Nanobody variants against a TetR family regulator

The site on this TetR family transcriptional regulator from Eggerthellaceae posed a mixed chemical problem. Its largely helical surface set acidic side chains, which are costly to strip of water, beside basic residues and a less polar patch of alanine and threonine. The binder that had to accommodate them was a 122-residue nanobody.

Target sequence: MSNAATMSPSPDTRPIRPLEGAGEDRRITRSKKAMRKALIELMEEYGFDGFTVNDLCARADLNRGTFYNHFKDKDDLLASLEEGVLEDLERFQAKMATLSMTQAMARAVTRQPLPLLVDLFSYLREQGDFLHAVLGDGGDVRFGPRLRDAICTNLVQSILHERYRNDSSPFVSYYVAFFASAYLGVIVRWIETGMGESPEDMARICMRLLFIKPGESIKL

Starting nanobody: EVQLLESGGGLVQPGGSLRLSCAASGFTISEALMSWVRQAPGKGPEWVSGISSRRGTTYYADSVKGRFTISRDNSKNTLYLQMNSLRAEDTAVYYCAKFHTYSEGNQLFFYRGQGTLVTVSS

Predicted complex (target, then binder):
Amino acid sequence: MSNAATMSPSPDTRPIRPLEGAGEDRRITRSKKAMRKALIELMEEYGFDGFTVNDLCARADLNRGTFYNHFKDKDDLLASLEEGVLEDLERFQAKMATLSMTQAMARAVTRQPLPLLVDLFSYLREQGDFLHAVLGDGGDVRFGPRLRDAICTNLVQSILHERYRNDSSPFVSYYVAFFASAYLGVIVRWIETGMGESPEDMARICMRLLFIKPGESIKL
Amino acid sequence: EVQLLESGGGLVQPGGSLRLSCAASGFTISEALMSWVRQAPGKGPEWVSGISSRRGTTYYADSVKGRFTISRDNSKNTLYLQMNSLRAEDTAVYYCAKFHTYSEGNQLFFYRGQGTLVTVSS
Repeated sequence: MSNAATMSPSPDTRPIRPLEGAGEDRRITRSKKAMRKALIELMEEYGFDGFTVNDLCARADLNRGTFYNHFKDKDDLLASLEEGVLEDLERFQAKMATLSMTQAMARAVTRQPLPLLVDLFSYLREQGDFLHAVLGDGGDVRFGPRLRDAICTNLVQSILHERYRNDSSPFVSYYVAFFASAYLGVIVRWIETGMGESPEDMARICMRLLFIKPGESIKL
Repeated sequence: EVQLLESGGGLVQPGGSLRLSCAASGFTISEALMSWVRQAPGKGPEWVSGISSRRGTTYYADSVKGRFTISRDNSKNTLYLQMNSLRAEDTAVYYCAKFHTYSEGNQLFFYRGQGTLVTVSS
């Protein structure tokens, strides 16, 4: 279970504010952390619609006043957590904008994983407990499509970026939709099966799936 | 209509500083992912820095980390890039970019302005 593999989180991989305690993103309050954990557990156990704010507060060992100081209801808490994940993913979207087919092909030929994808899967693993709950049967059916749009669609568009700029044909639109939906399925599969493959493995798998040819053996 | 207008570029000596501005209209800057992207002559685009929607978390390319600072002023709907310790390899046209979310329809992947030229030269 070592995430300390040689890809250490040197200062270069962290946000620009290296000082701890600065910025709102680092200040998850003790109460908010407890509510996040309780929400995840209750969603897994009962589904989102199967518990009340009182149940959540009891699980988190917090009074209702503390909950309502932060959120209007449990939908507001869930939305806040979902939006936080989607906002965290924006940094990958920005980096994808400069990714080219040439860069992607060069990494695929040398069988090296794209660092951007390794970082993406590392982040998804960090959020794995929340993602497992929210993407599961008792979660939020609307979140999968939002995740697809935030990451999978942008990744496919980035790889095709130059061709898409000059080609308004419907085929490009369906190509993007096809692969984006497929990659959501890959992510969901990985999460559902316990994330046994490393982020590096997942980055390689995603690139191989993109280049697999019709009729090519997918020897198991 | 989304419009982005970059300014603040110019000629500067190595080690110098510049502050780029990007005036945005047609959307609320704090509700979008904003970035600076640069393109040196004869090269492809390079992502430089970004600031997340809402929370304003900042990110930097390794090549500029510690030297450049992205910020925004929501009351002026303006994005900034403070560039310090400039080097010859920082010479490029710098573009402000607004990233498209899927909820904004079938528009292009992102919008950018006309760019502003930064030349770092002795």

All structures and binding effects described here were computed, and would need experiments to confirm them. Numbering is sequential along each chain and follows no antibody scheme. Every substitution was made in the best nanobody so far, called the template.

1. Leu33→Phe: a far better binder by prediction, and the new template. In CDR1, leucine had rested against target Glu90, Gln93 and Ala94, whereas the ring lay against Glu90, Arg91 and Ala94. The pose shifted, bringing binder Tyr102 onto target Leu86 and Glu87, so the gain may have come from reseating the nanobody as much as from the ring itself.

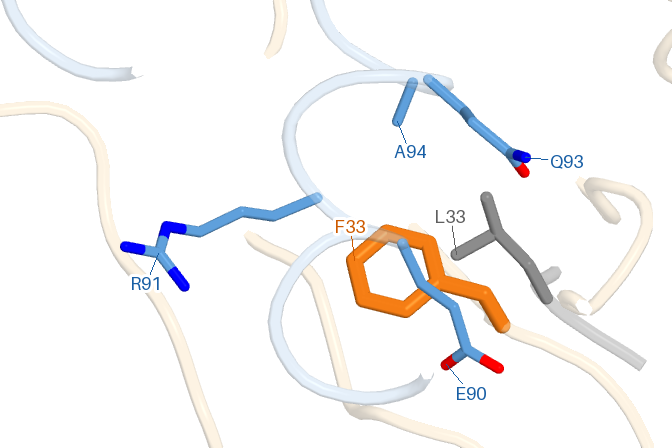
Leu33→Phe, with the old side chain gray, the new one orange, and target Glu90, Arg91, Gln93 and Ala94 blue. These views use one predicted model apiece and draw its polar contacts as dashes; the text follows the consensus of the predictions, so the two can differ.

2. The binder bearing Tyr59→Glu was predicted to engage the target far less tightly than the template did. This CDR2 residue still touched target Arg91 and added a salt bridge to Lys95, but the pose moved and binder Arg55, Tyr102 and Leu108 lost some packing. An ion pair was apparently a poor exchange for an aromatic ring against arginine.

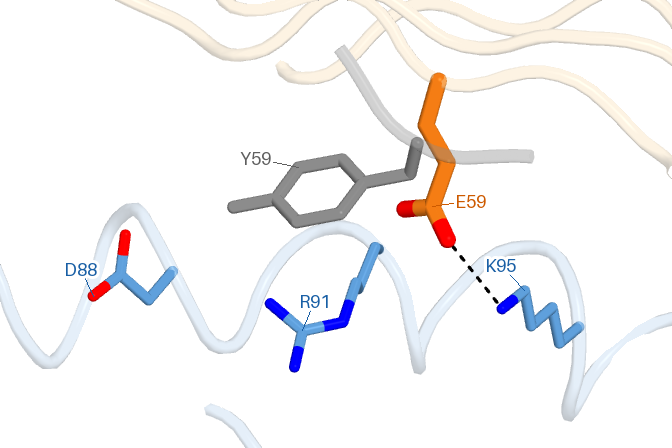
Tyr59→Glu beside target Asp88, Arg91 and Lys95.

3. In simulations of the complex, the Leu108→Arg variant was predicted to bind about as favorably as the template, which was retained. The CDR3 leucine had contacted target Ala97, Asn154, Gln157 and Ser158, while arginine found no lasting partner. Binder Phe109 took up contact with Ala97, perhaps offsetting the loss.

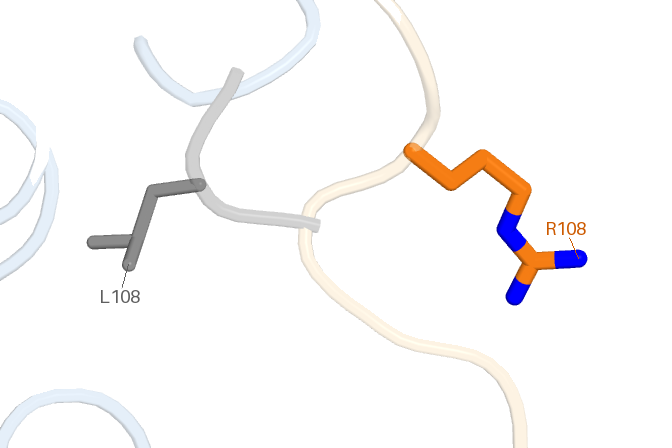
Leu108→Arg, with the old binder laid onto the new pose and no target residue near enough to draw.

4. Bottom line on Ser52→Tyr with Ser53→Met: much poorer predicted binding. These CDR2 serines had hydrogen-bonded to target Glu87 and Glu90, respectively. The variant could not be placed reliably on the target, leaving its contacts unknown. Bulky side chains plausibly crowded a close polar fit, though neither substitution could be blamed alone.

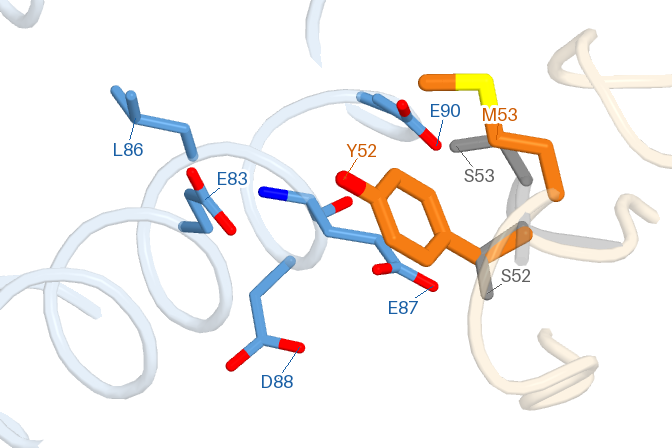
Ser52→Tyr and Ser53→Met laid onto the template's pose, near target Glu83, Leu86, Glu87, Asp88 and Glu90.

5. Modelled binding with His100→Leu held, and the template stayed. Both side chains at this CDR3 position only grazed target Gln93, which suggested that a hydrophobic replacement had little surface to bury.

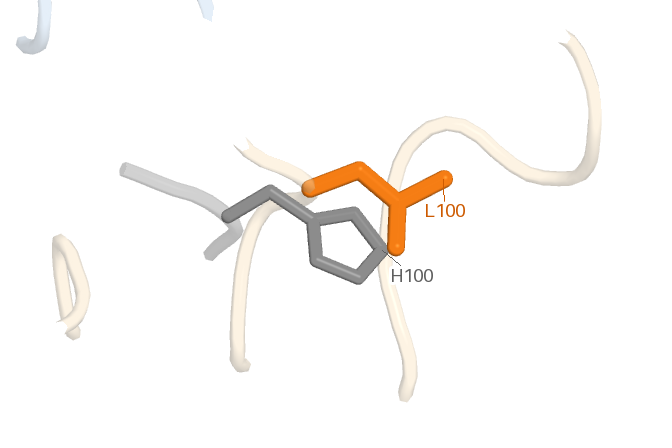
His100→Leu, with no target residue close enough to show.

6. The computed grip of the Arg54→Ala variant neither tightened nor loosened appreciably, and arginine was kept. Its salt bridge from CDR2 to target Glu87 gave way to a backbone hydrogen bond with the same residue. The charge seemed dispensable, possibly because binder Arg55 already paired with that carboxylate.

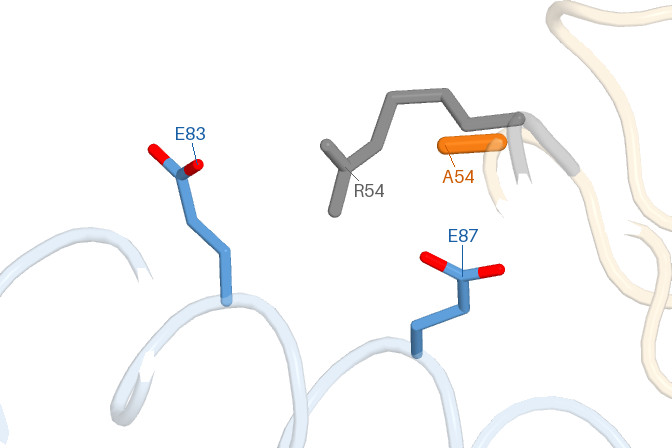
Arg54→Ala near target Glu83 and Glu87.

7. Tyr59→Met: a far worse binder in the model. Methionine preserved contact with target Arg91, while binder Tyr102 left target Glu87 and hydrogen-bonded to Arg146. The contacts alone did not explain so large a drop. Since glutamate had also fared badly, the flat tyrosine ring probably supplied something that flexible chains could not.

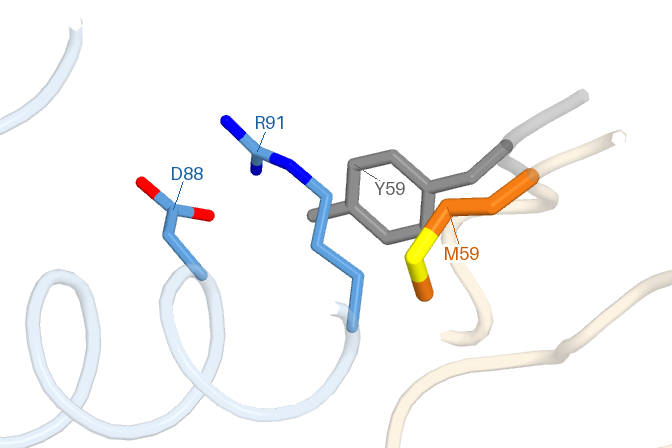
Tyr59→Met beside target Asp88 and Arg91.

8. The binder bearing Ser35→Leu was expected to engage the target less tightly than the template did. Neither residue made more than glancing contact with target Ala94, but the pose shifted and binder Tyr102 traded target Leu86 and Glu87 for Asp149. Extra bulk at this CDR1 position may have disturbed how the neighboring loops sat.

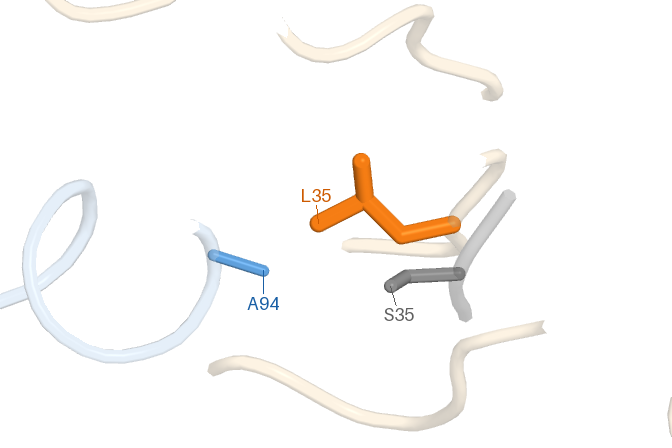
Ser35→Leu near target Ala94.

9. In simulations, the Phe33→Gly variant was computed to bind about as favorably as the template, which kept phenylalanine. Glycine gave up the ring's packing against target Glu90, Arg91 and Ala94 and merely brushed Glu90. In the shifted pose, binder Pro45 reached target Thr98 and the backbone of binder Arg54 bonded to Glu87. The ring thus looked optional, and the earlier gain may have owed much to removing leucine.

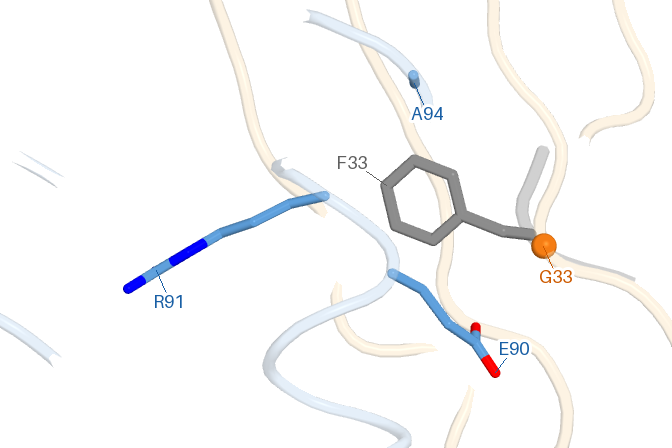
Phe33→Gly facing target Glu90, Arg91 and Ala94.

10. Bottom line on Asn106→Pro: improved predicted binding, and a new template. Asparagine had hydrogen-bonded to target Asp149, whereas proline settled against Thr153. Proline restricts the backbone and offers a nonpolar ring, so it may have steadied CDR3 while suiting the threonine's methyl group.

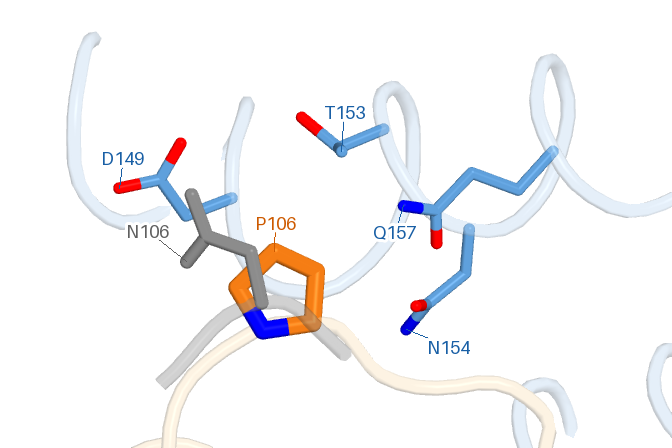
Asn106→Pro among target Asp149, Thr153, Asn154 and Gln157.

11. Computed binding with His100→Pro and Phe110→Tyr improved, and both were carried forward. Proline, like histidine, only skimmed target Gln93. Tyrosine kept the old ring's contact with target Thr98 and added Ala97, while binder Arg54 lost a salt bridge to target Glu83. A stiffer CDR3 or fuller coverage of the small residues could have helped, but the two effects were not separated.

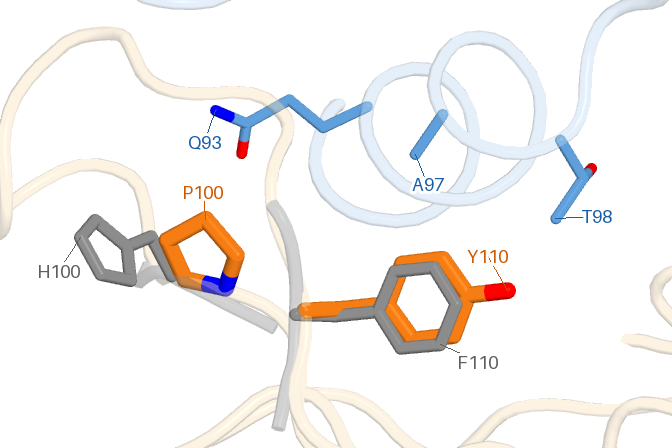
His100→Pro and Phe110→Tyr with target Gln93, Ala97 and Thr98.

12. The predicted grip of the Phe33→Leu variant loosened greatly. Leucine retained target Glu90 but lost Arg91 and Ala94, and the pose moved. Because glycine had been tolerated in an earlier template, lost packing seemed an incomplete explanation. More likely, the branched side chain fitted awkwardly against this helix.

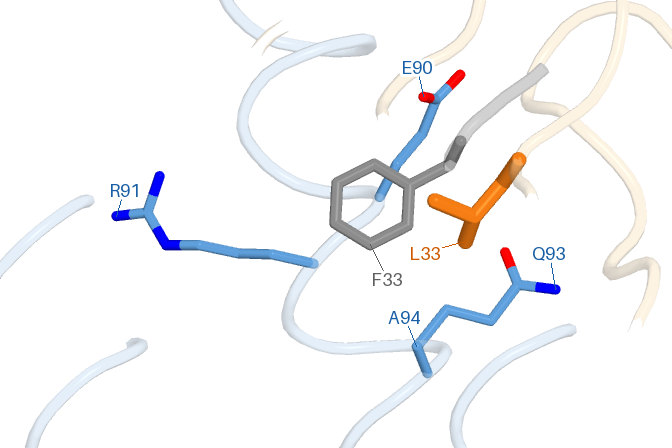
Phe33→Leu facing target Glu90, Arg91, Gln93 and Ala94.

13. Thr101→Ser: a better binder by computation, adopted as the template. Serine made less contact with target Glu90 than threonine had, but the pose adjusted and backbone hydrogen bonds formed from binder Pro100 to target Gln93 and from binder Tyr102 to target Glu90. Removing a methyl group apparently let the CDR3 main chain sit more snugly on the helix.

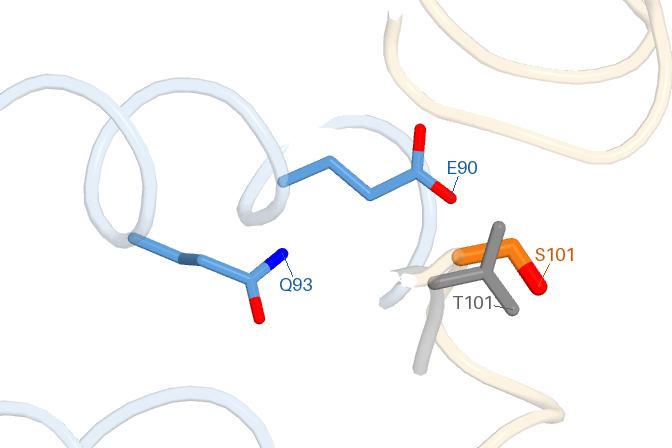
Thr101→Ser beside target Glu90 and Gln93.

14. The binder bearing Ser53→Gly engaged the target less tightly in the model than the template did. Serine had bonded to target Glu90 through both hydroxyl and backbone, and glycine kept neither bond. The pose shifted, and binder Pro100 also lost its bond to target Gln93. The small hydroxyl probably helped anchor CDR2 to the carboxylate.

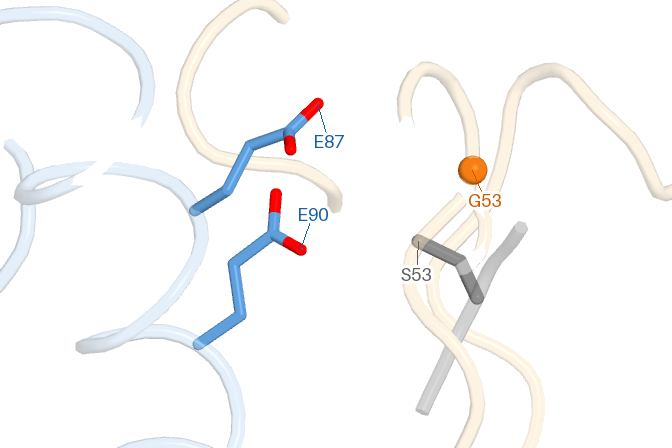
Ser53→Gly near target Glu87 and Glu90.

15. In simulations, the variant combining Arg55→Lys and Pro100→Leu was predicted to bind less favorably than the template. Arginine had touched target Leu19, hydrogen-bonded to the Gly84 backbone and formed salt bridges with Glu87 and Asp88. Lysine still contacted Glu87 but paired only with Asp88. Leucine kept the backbone bond to target Gln93 without proline's packing. Losing the broad guanidinium group was a plausible cause, although the substitutions were not tested separately in this template.

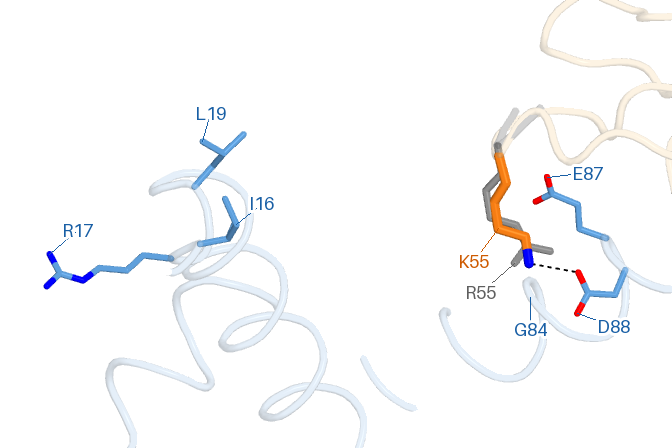
Arg55→Lys among target Ile16, Arg17, Leu19, Gly84, Glu87 and Asp88.

The best design overall was variant 13, carrying Leu33→Phe, His100→Pro, Thr101→Ser, Asn106→Pro and Phe110→Tyr. It was predicted to bind far better than the starting nanobody, with a confidently modelled interface.

Final nanobody: EVQLLESGGGLVQPGGSLRLSCAASGFTISEAFMSWVRQAPGKGPEWVSGISSRRGTTYYADSVKGRFTISRDNSKNTLYLQMNSLRAEDTAVYYCAKFPSYSEGPQLFYYRGQGTLVTVSS

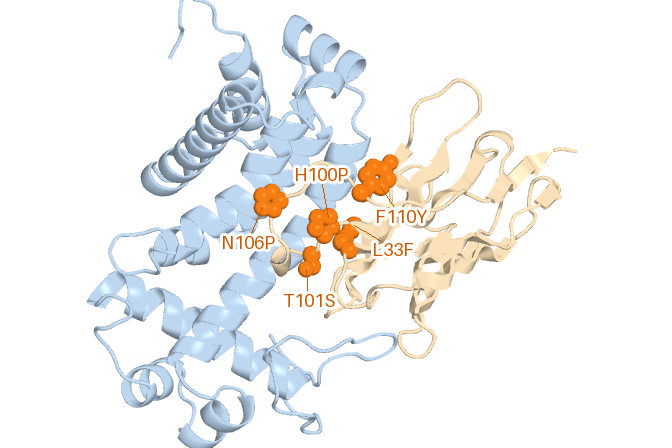
The final complex, with the target pale blue, the binder pale orange and the side chains that differ from the start as orange spheres.

Taken together, the predictions favored a binder that matched the changing chemistry along the target's helical face. At the acidic end, around target Glu87, Asp88 and Glu90, they favored small hydrogen-bonding serines at binder positions 52 and 53 and probably arginine at 55. In the middle, tyrosine at 59 suited target Arg91, and position 33 accepted phenylalanine or glycine. Target Ala94, Ala97 and Thr98 were covered by binder Val37, Pro45, Trp47, Phe99 and Tyr110, none of which was tested alone. In CDR3, the models preferred serine at 101, proline at 106, and Pro100 together with Tyr110, whereas binder Arg54 and Leu108 tolerated the replacements tried.

The predictions argued against leucine at 33 or 35, glutamate or methionine at 59, glycine at 53, combined bulk at 52 and 53, and Lys55 paired with Leu100. On this charged surface, shape and backbone fit appeared to count for more than an extra salt bridge.